Nanobody substitutions against a mannose/fructose-specific IIA component

The starting design was a nanobody modelled against the mannose/fructose-specific IIA component of a Bacillota phosphotransferase system, a bacterial pathway for sugar uptake. Nothing was measured in a lab: every structure and every verdict here came from computation.

Target sequence: MKVIVVSHGSYARGLVDTAQMIAGEQEDLEAFGLEPEESVDTLREKIRESIEQTSEGEEVLILTDLFYGSPFNTVISLMSECDLYHVTGINLPLMMEVVMGRYAGKSAQEVCKDLLKAAPETVKDVRELYKEVEE

Starting nanobody: QVQLQESGGGLVQPGGSLRLSCAASGSLSNKNLVGWYRQVPGKERELVATIVSGIYLYFADSARGRFTISRGNAKNTVYLQMNNLKPEDTAVYYCWSGNFKDRKDETWGQGTQVTVSS

Predicted complex (target, then binder):
């Protein structure tokens, strides 16, 4: 499966770079950022080119930073033209679930379901965790 | 060349716990994946849990919340703690190590039977 991360600014690049620091270099994993001076049309064409270069029969999963943000809306516009999966609100723990789910041979649909299940557990109040350990 | 040996399998009642151990006869430092698969007869092996580069813990959906994975102090031992066991957890459990860059660069243990039955 091809995985594309799309964000405002450098977030997608940093996320991909960090995931590769942990898991090692990943094939078919790309990042695109919308810079303040870059048009949405330029971003859309970069993403479309990446989708078109995907091997025949291989699924595409796109991950975006913020619900209703410009990266999100750009990917929405491509969903009318391309068969792809889309999850928004990506963070590093969820990115690791994607990398490992892909390695484990899961379909894009299975990975999407896993991300929704995992998402509530990716952010923790550590002060509350200390109370549970001490009690 | 690394060899993997599992131990700790056995018969346990539903709701019980088991701790599986895997001893490596060499360094696992050249593998960035180490963990556990299981196989029910007539089915494909499935990933249960793995440690990614000693940092990230990954679990199959069936194991999430019930199983934990860890490495021993010497880095040559991997543990799978299985809690709240169910009959569907009955399988042969294999210690395994792999490499993201080369899917063929895998090492498998001999397997240990876990049976969950009343």
């Amino acid at each position: 499966m091809k995985v594309i991360v799309v964000s405002h600014g450098s977030y997608a690049r940093g996320l991909v770079d960090t995931a590769q620091m942990i898991a090692g270099e990943q094939e078919d994993l790309e990042a695109f950022g919308l810079e303040p001076e870059e048009s949405v049309d330029t971003l859309r064409e970069k993403i479309r080119e990446s989708i078109e270069q995907t091997s025949e029969g291989e699924e595409v999963l796109i991950l975006t930073d913020l619900f209703y943000g410009s990266p999100f809306n750009t990917v929405i516009s491509l969903m009318s033209e391309c068969d792809l999966y889309h999850v928004t609100g990506i963070n590093l723990p969820l990115m690791m679930e994607v990398v490992m789910g892909r390695y484990a041979g899961k379909s894009a649909q299975e990975v999407c379901k896993d991300l929704l299940k995992a998402a509530p557990e990716t952010v923790k109040d550590v002060r509350e965790l200390y109370k549970e350990v001490e009690e | 060349q690394v060899q993997l040996q599992e131990s700790g399998g056995g018969l346990v009642q539903p709701g019980g716990s088991l701790r599986l151990s895997c001893a490596a006869s060499g360094s696992l430092s050249n593998k960035n994946l180490v963990g556990w698969y299981r196989q029910v007869p007539g089915k494909e092996r499935e990933l249960v849990a793995t440690i990614v580069s000693g940092i990230y813990l990954y679990f199959a959906d069936s194991a999430r919340g019930r199983f934990t994975i860890s490495r021993g102090n010497a880095k040559n031992t991997v543990y799978l703690q299985m809690n709240n066991l169910k009959p569907e957890d009955t399988a042969v459990y294999y210690c395994w190590s792999g490499n993201f860059k080369d899917r063929k660069d895998e090492t498998w243990g001999q397997g240990t039977q876990v049976t969950v039955s009343s």

Residues are numbered sequentially along each chain, with no antibody numbering scheme. The nanobody sat on a largely helical surface, with target Ile22 and Ala23 on one side and target Met96, Glu97, Met100 and Tyr103 on the other. In CDR1, Asn32 hydrogen-bonded to the backbone of target Ala23, and Leu33 lay against target Met100 and Tyr103. CDR2 spanned the site, with Val52, Ser53 and Ile55 around target Ile22, and Tyr56 and Tyr58 beside target Glu97. From CDR3, Trp96, Phe100 and Arg103 gathered around target Tyr103. In the framework, Arg64 formed a salt bridge with target Glu97, while Asp61 paired with target Lys117 but also lay near the like-charged target Asp114.

Each mutant was made from, and compared with, the best design up to that point, called the working design. The substitutions were always in the nanobody.

1. With valine in place of Leu33, predicted binding was greatly reduced. Leucine had rested against target Met100 and Tyr103, and the mutant could not be placed on the target with confidence, so its contacts were unknown. Valine is also hydrophobic, but it is shorter and branches right beside the backbone. That shape may have fitted poorly among the surrounding side chains. Leu33 stayed in the working design.

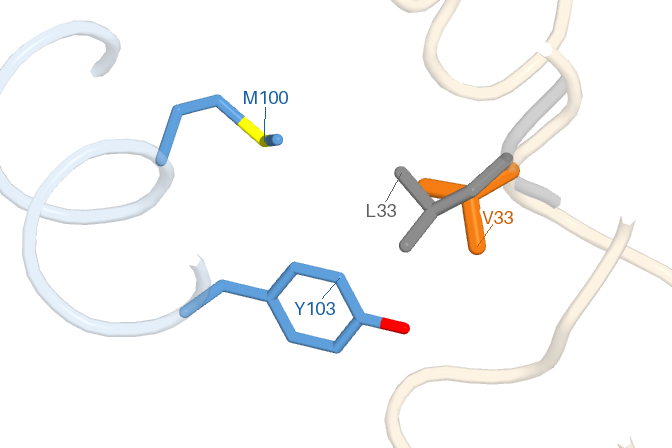
Valine in place of Leu33 near target Met100 and Tyr103, with the old side chain in gray, the new one in orange and the target's residues in blue. The close-ups each come from a single predicted structure, whose polar contacts are dashed; the description keeps to bonds found in a majority of the models.

2. Lysine in place of Phe100, together with histidine in place of Arg103, gave a poorer predicted binder. The phenylalanine ring had lain among target Ala23, Gln26, Val99, Met100 and Tyr103. The arginine had leaned on target Tyr103 and hydrogen-bonded to its backbone. No reliable model of the mutant complex emerged. A charged lysine would plausibly suit that mostly nonpolar hollow badly, and histidine lacks arginine's reach, but either change could have been responsible. Neither was kept.

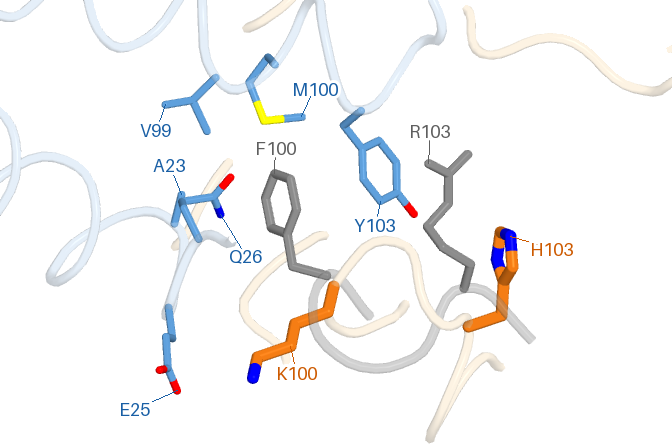
Lysine in place of Phe100 and histidine in place of Arg103, with target Ala23, Glu25, Gln26, Val99, Met100 and Tyr103.

3. Phenylalanine in place of Ile55 left predicted binding essentially unchanged. The ring lay against target Ile22, as isoleucine had. Nearby, the nanobody's Tyr56 also came to touch target Ile22 but lost its hydrogen bond to target Glu97, and Tyr58 lost its bond to target Lys106. Either those bonds mattered little or the new packing made up for them. The working design retained Ile55.

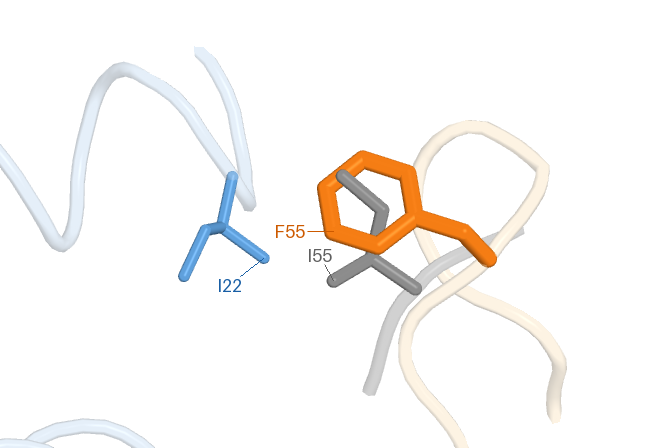
Phenylalanine in place of Ile55, beside target Ile22.

4. With histidine in place of Asn99, the nanobody was predicted to bind about as well as before. Both side chains only grazed target Tyr103. This CDR3 position lay at the fringe of the interface, where exchanging one polar group for another probably had little to gain or lose. The substitution was not carried forward.

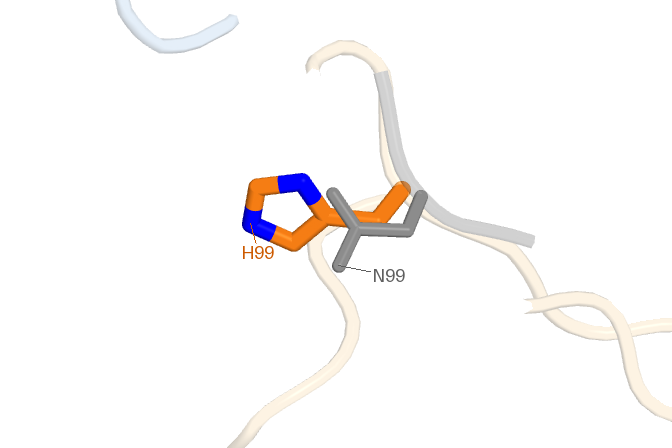
Histidine in place of Asn99, with no target residue near enough to be drawn.

5. Leucine in place of Tyr58 was disfavored by the calculation. Tyrosine had laid its ring over target Glu97 and Met100 and made a hydrogen bond to target Lys106, whereas the mutant's position on the target was uncertain. Leucine preserves hydrophobic character but offers neither the reach nor the flat face of an aromatic ring, so it probably covered this stretch of helix less well. Tyr58 remained.

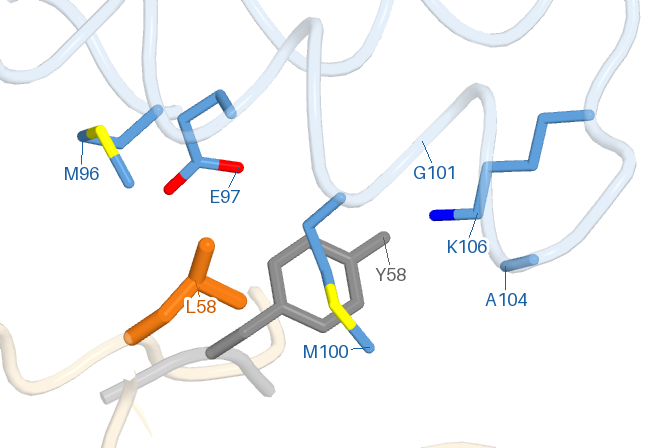
Leucine in place of Tyr58, with target Met96, Glu97, Met100, Gly101, Ala104 and Lys106.

6. The mutant with glycine in place of Tyr58 was predicted to bind far worse. Again the complex could not be modelled with confidence. Glycine left no side chain to cover target Glu97 and Met100, and it may also have loosened the nanobody's strand. The order of tyrosine, then leucine, then glycine suggested that this position rewarded a large packing surface. The working design stayed as it was.

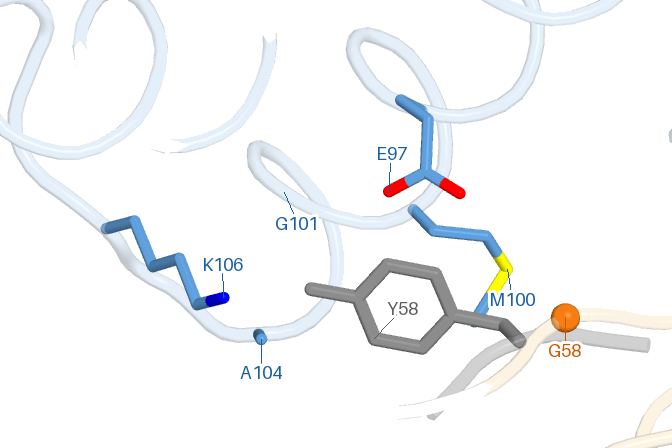
Glycine in place of Tyr58, with target Glu97, Met100, Gly101, Ala104 and Lys106.

7. Arginine in place of Ile55 made no real difference to predicted binding. It traded packing on target Ile22 for a hydrogen bond to the backbone of target Met21, and other contacts shifted. The nanobody's Tyr56 gained contact with target Ile22, Tyr58 replaced it as the hydrogen-bond partner of target Glu97, and the nanobody's Glu106 bonded to target Tyr103. Meanwhile, Asn32 lost its bond to target Ala23 and Val52 lost touch with target Met100. Tolerance of both a ring and a charge suggested that position 55 lay at an open edge. Arginine was not adopted.

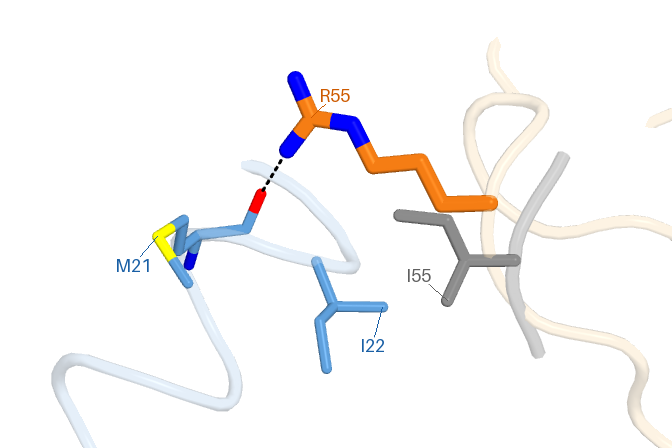
Arginine in place of Ile55, beside target Met21 and Ile22.

8. Valine in place of Tyr56, combined with methionine in place of Phe100, sharply reduced predicted binding. Tyr56 had packed against target Met96 and hydrogen-bonded to target Glu97 and the backbone of target Pro93, while Phe100 had occupied the hollow between target Ala23 and Tyr103. The model found no convincing placement for the mutant. Valine is short and has no polar side-chain group, and methionine is more flexible than a ring, so both sites may have suffered. Their shares could not be separated, and both substitutions were dropped.

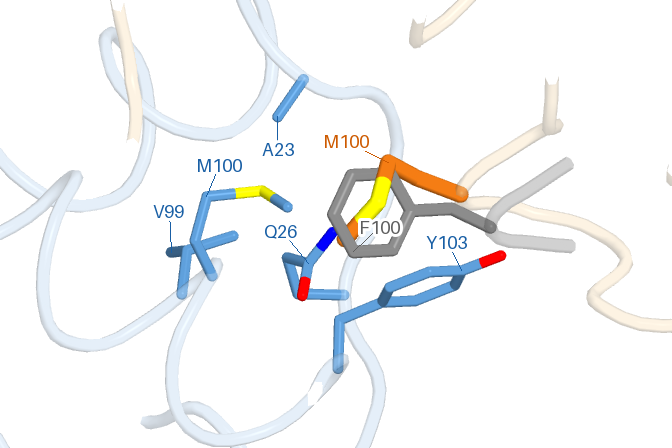
Methionine in place of Phe100, with target Ala23, Gln26, Val99, Met100 and Tyr103.

9. The nanobody with aspartate in place of Phe100 and proline in place of Arg103 was predicted to bind worse. It gave no dependable bound structure to inspect. Aspartate would bring a negative charge to the nonpolar surface that the ring had covered, which usually costs energy as water is stripped away. Proline could not reproduce arginine's long reach to target Tyr103 and might have bent CDR3. Either explanation was plausible, and the pair was discarded.

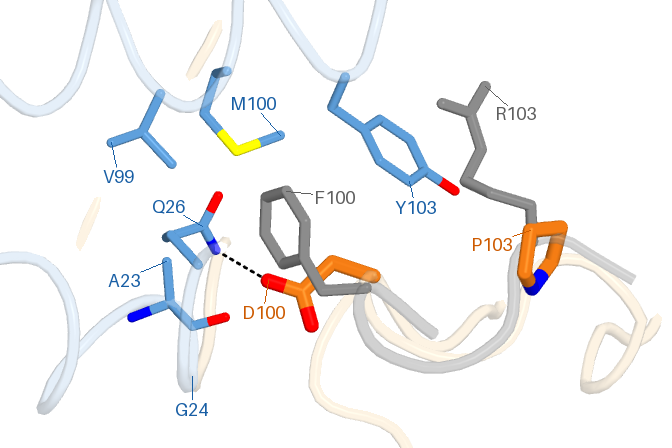
Aspartate in place of Phe100 and proline in place of Arg103, with target Ala23, Gly24, Gln26, Val99, Met100 and Tyr103.

10. Threonine in place of Asn32 improved predicted binding. Asparagine's hydrogen bond to the backbone of target Ala23 gave way to packing against the same residue. Threonine carries a methyl group, which may have suited the small nonpolar alanine better than an amide did. A hydrogen bond at an interface has to compete with water, so losing one need not be costly. Thr32 entered the working design.

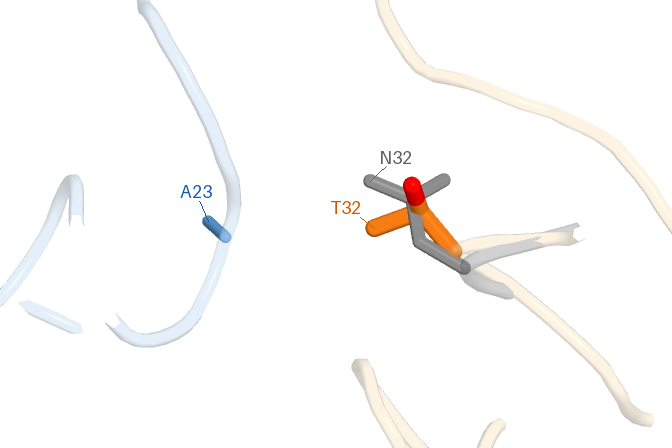
Threonine in place of Asn32, beside target Ala23.

11. With alanine in place of Val52, the design became a much poorer predicted binder. Valine had nestled among target Ile22, Ala23 and Met100, linking the two sides of the site, and the mutant had no trustworthy placement. Alanine is smaller by only two methyl groups, but in so central a spot that may have left a cavity between hydrophobic surfaces. Val52 was retained.

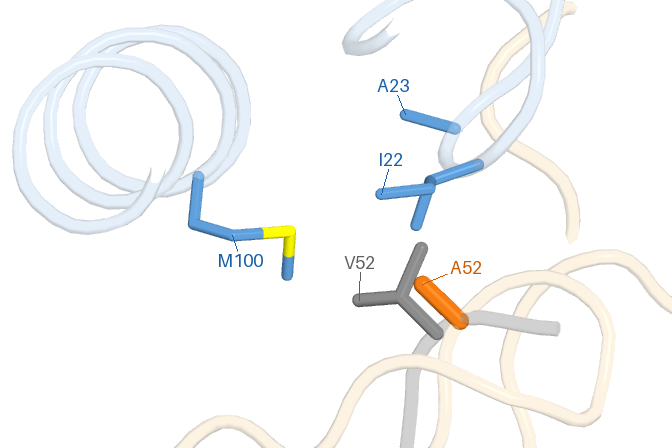
Alanine in place of Val52, with target Ile22, Ala23 and Met100.

12. Predicted binding was about the same with valine in place of Ile55. The shorter side chain still reached target Ile22. The nanobody's Ser53 gained packing against that residue too, and Tyr56 against target Glu97. Trimming a side chain was thus harmless here, unlike at position 52, which fitted the picture of a forgiving rim beside a snug center. Ile55 stayed.

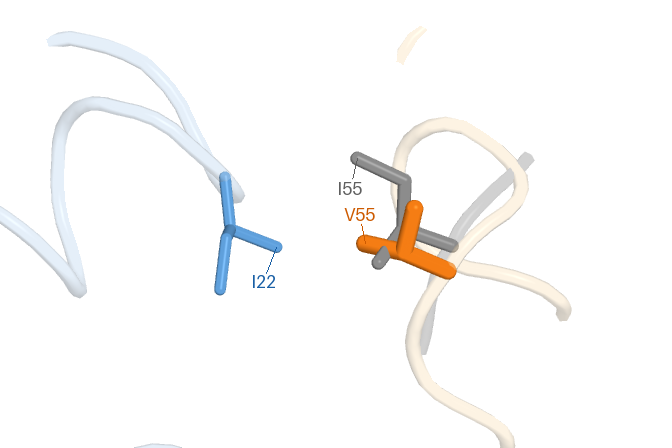
Valine in place of Ile55, beside target Ile22.

13. Glycine in place of Ser53 was favored by the calculation. Serine had hydrogen-bonded to the backbone of target Ile22, whereas glycine only brushed that residue, and the nanobody's Val52 also lost its packing there. These contacts did not explain the gain. One possibility is that glycine, which can adopt backbone angles that strain other residues, let the CDR2 turn sit more comfortably. Gly53 joined Thr32 in the working design.

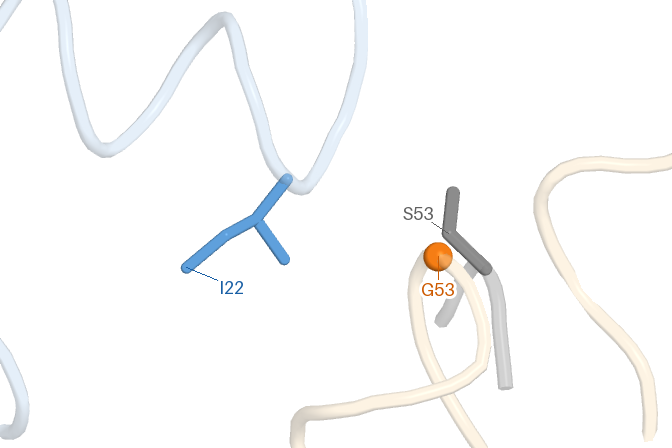
Glycine in place of Ser53, beside target Ile22.

14. Glycine in place of Leu33, together with tryptophan in place of Tyr58, produced a better predicted binder. Leucine's packing on target Met100 and Tyr103 disappeared, and glycine made no consistent contact. Tryptophan covered target Met100 and Ala104, giving up tyrosine's contacts with target Glu97 and Lys106. The framework moved in on target Tyr103, with Tyr37 forming a hydrogen bond and Leu47 packing against it. Val52 regained target Ile22, while Tyr56 lost its bond to target Pro93 and Phe100 lost contact with target Val99. The larger ring fitted the earlier trend at position 58, and removing leucine may have made room for the repacking, whereas valine would still have occupied some of that space. Neither substitution was tested alone, so the credit belonged to the pair, and both were kept.

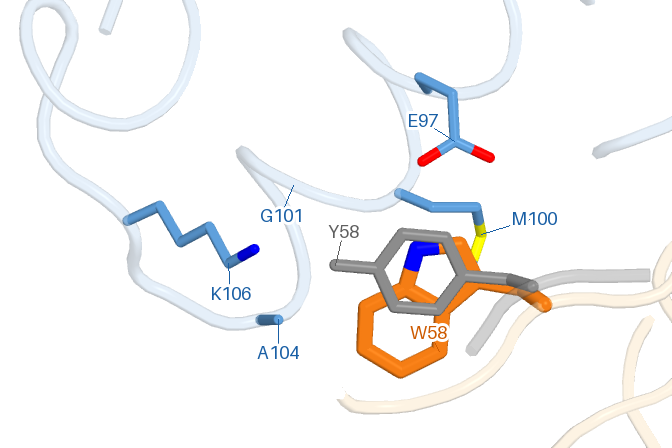
Tryptophan in place of Tyr58, with target Glu97, Met100, Gly101, Ala104 and Lys106.

15. Tryptophan in place of Tyr56 had no clear effect on predicted binding. Tyrosine had packed on target Met96 and hydrogen-bonded to target Glu97. Tryptophan spread over target Met96, Glu97 and Met100, while the neighboring Trp58 took up a hydrogen bond to target Glu97. Either ring seemed adequate, and the wider contact brought no evident benefit. The working design kept Tyr56.

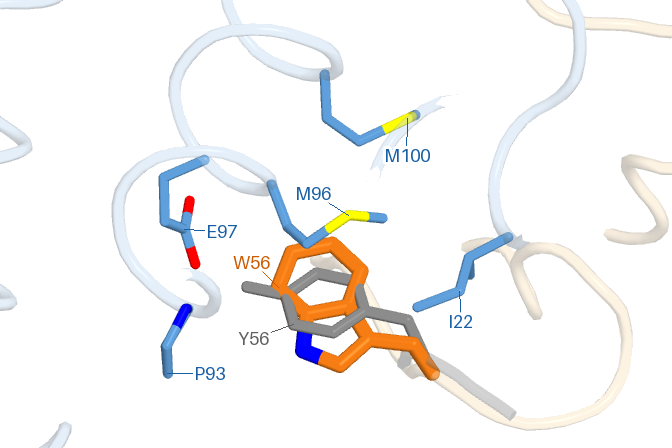
Tryptophan in place of Tyr56, with target Ile22, Pro93, Met96, Glu97 and Met100.

The best design overall was mutant 14, carrying Thr32, Gly33, Gly53 and Trp58. It was predicted to bind far better than the starting design, and its interface was modelled with confidence.

Final nanobody: QVQLQESGGGLVQPGGSLRLSCAASGSLSNKTGVGWYRQVPGKERELVATIVGGIYLWFADSARGRFTISRGNAKNTVYLQMNNLKPEDTAVYYCWSGNFKDRKDETWGQGTQVTVSS

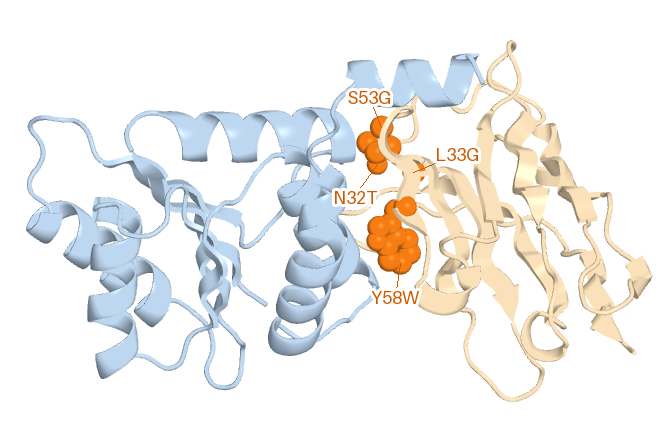
The final complex, with the target in pale blue, the nanobody in pale orange and the side chains that differ from the start as orange spheres.

In the final model, Gly53 made a backbone-to-backbone hydrogen bond with target Ile22. Salt bridges bordered the packed center, joining the nanobody's Asp61, Arg64 and Lys101 to target Lys106, Glu97 and Glu25, respectively, although Asp61 still lay near target Asp114. These charged positions were never varied, so their value remained untested.

What the predictions favored on this target was close, mostly nonpolar coverage of its Ile22, Ala23, Met100 and Tyr103. In the nanobody, that meant valine at 52 in the center, a large aromatic at 58 over target Met100, threonine at 32 against target Ala23 and glycine at 53 in the turn. Glycine at 33 was favored in company with Trp58, with framework Tyr37 and Leu47 meeting target Tyr103. Position 56 accepted tyrosine or tryptophan, position 55 took varied side chains, and position 99 was indifferent to histidine. Phe100 and Arg103 appeared worth keeping, though they were only ever changed in double mutants. The predictions argued against shrinking position 52 or 58, against valine at 33 alongside Tyr58 and, less certainly, against a small residue at 56 or a charge in place of the ring at 100.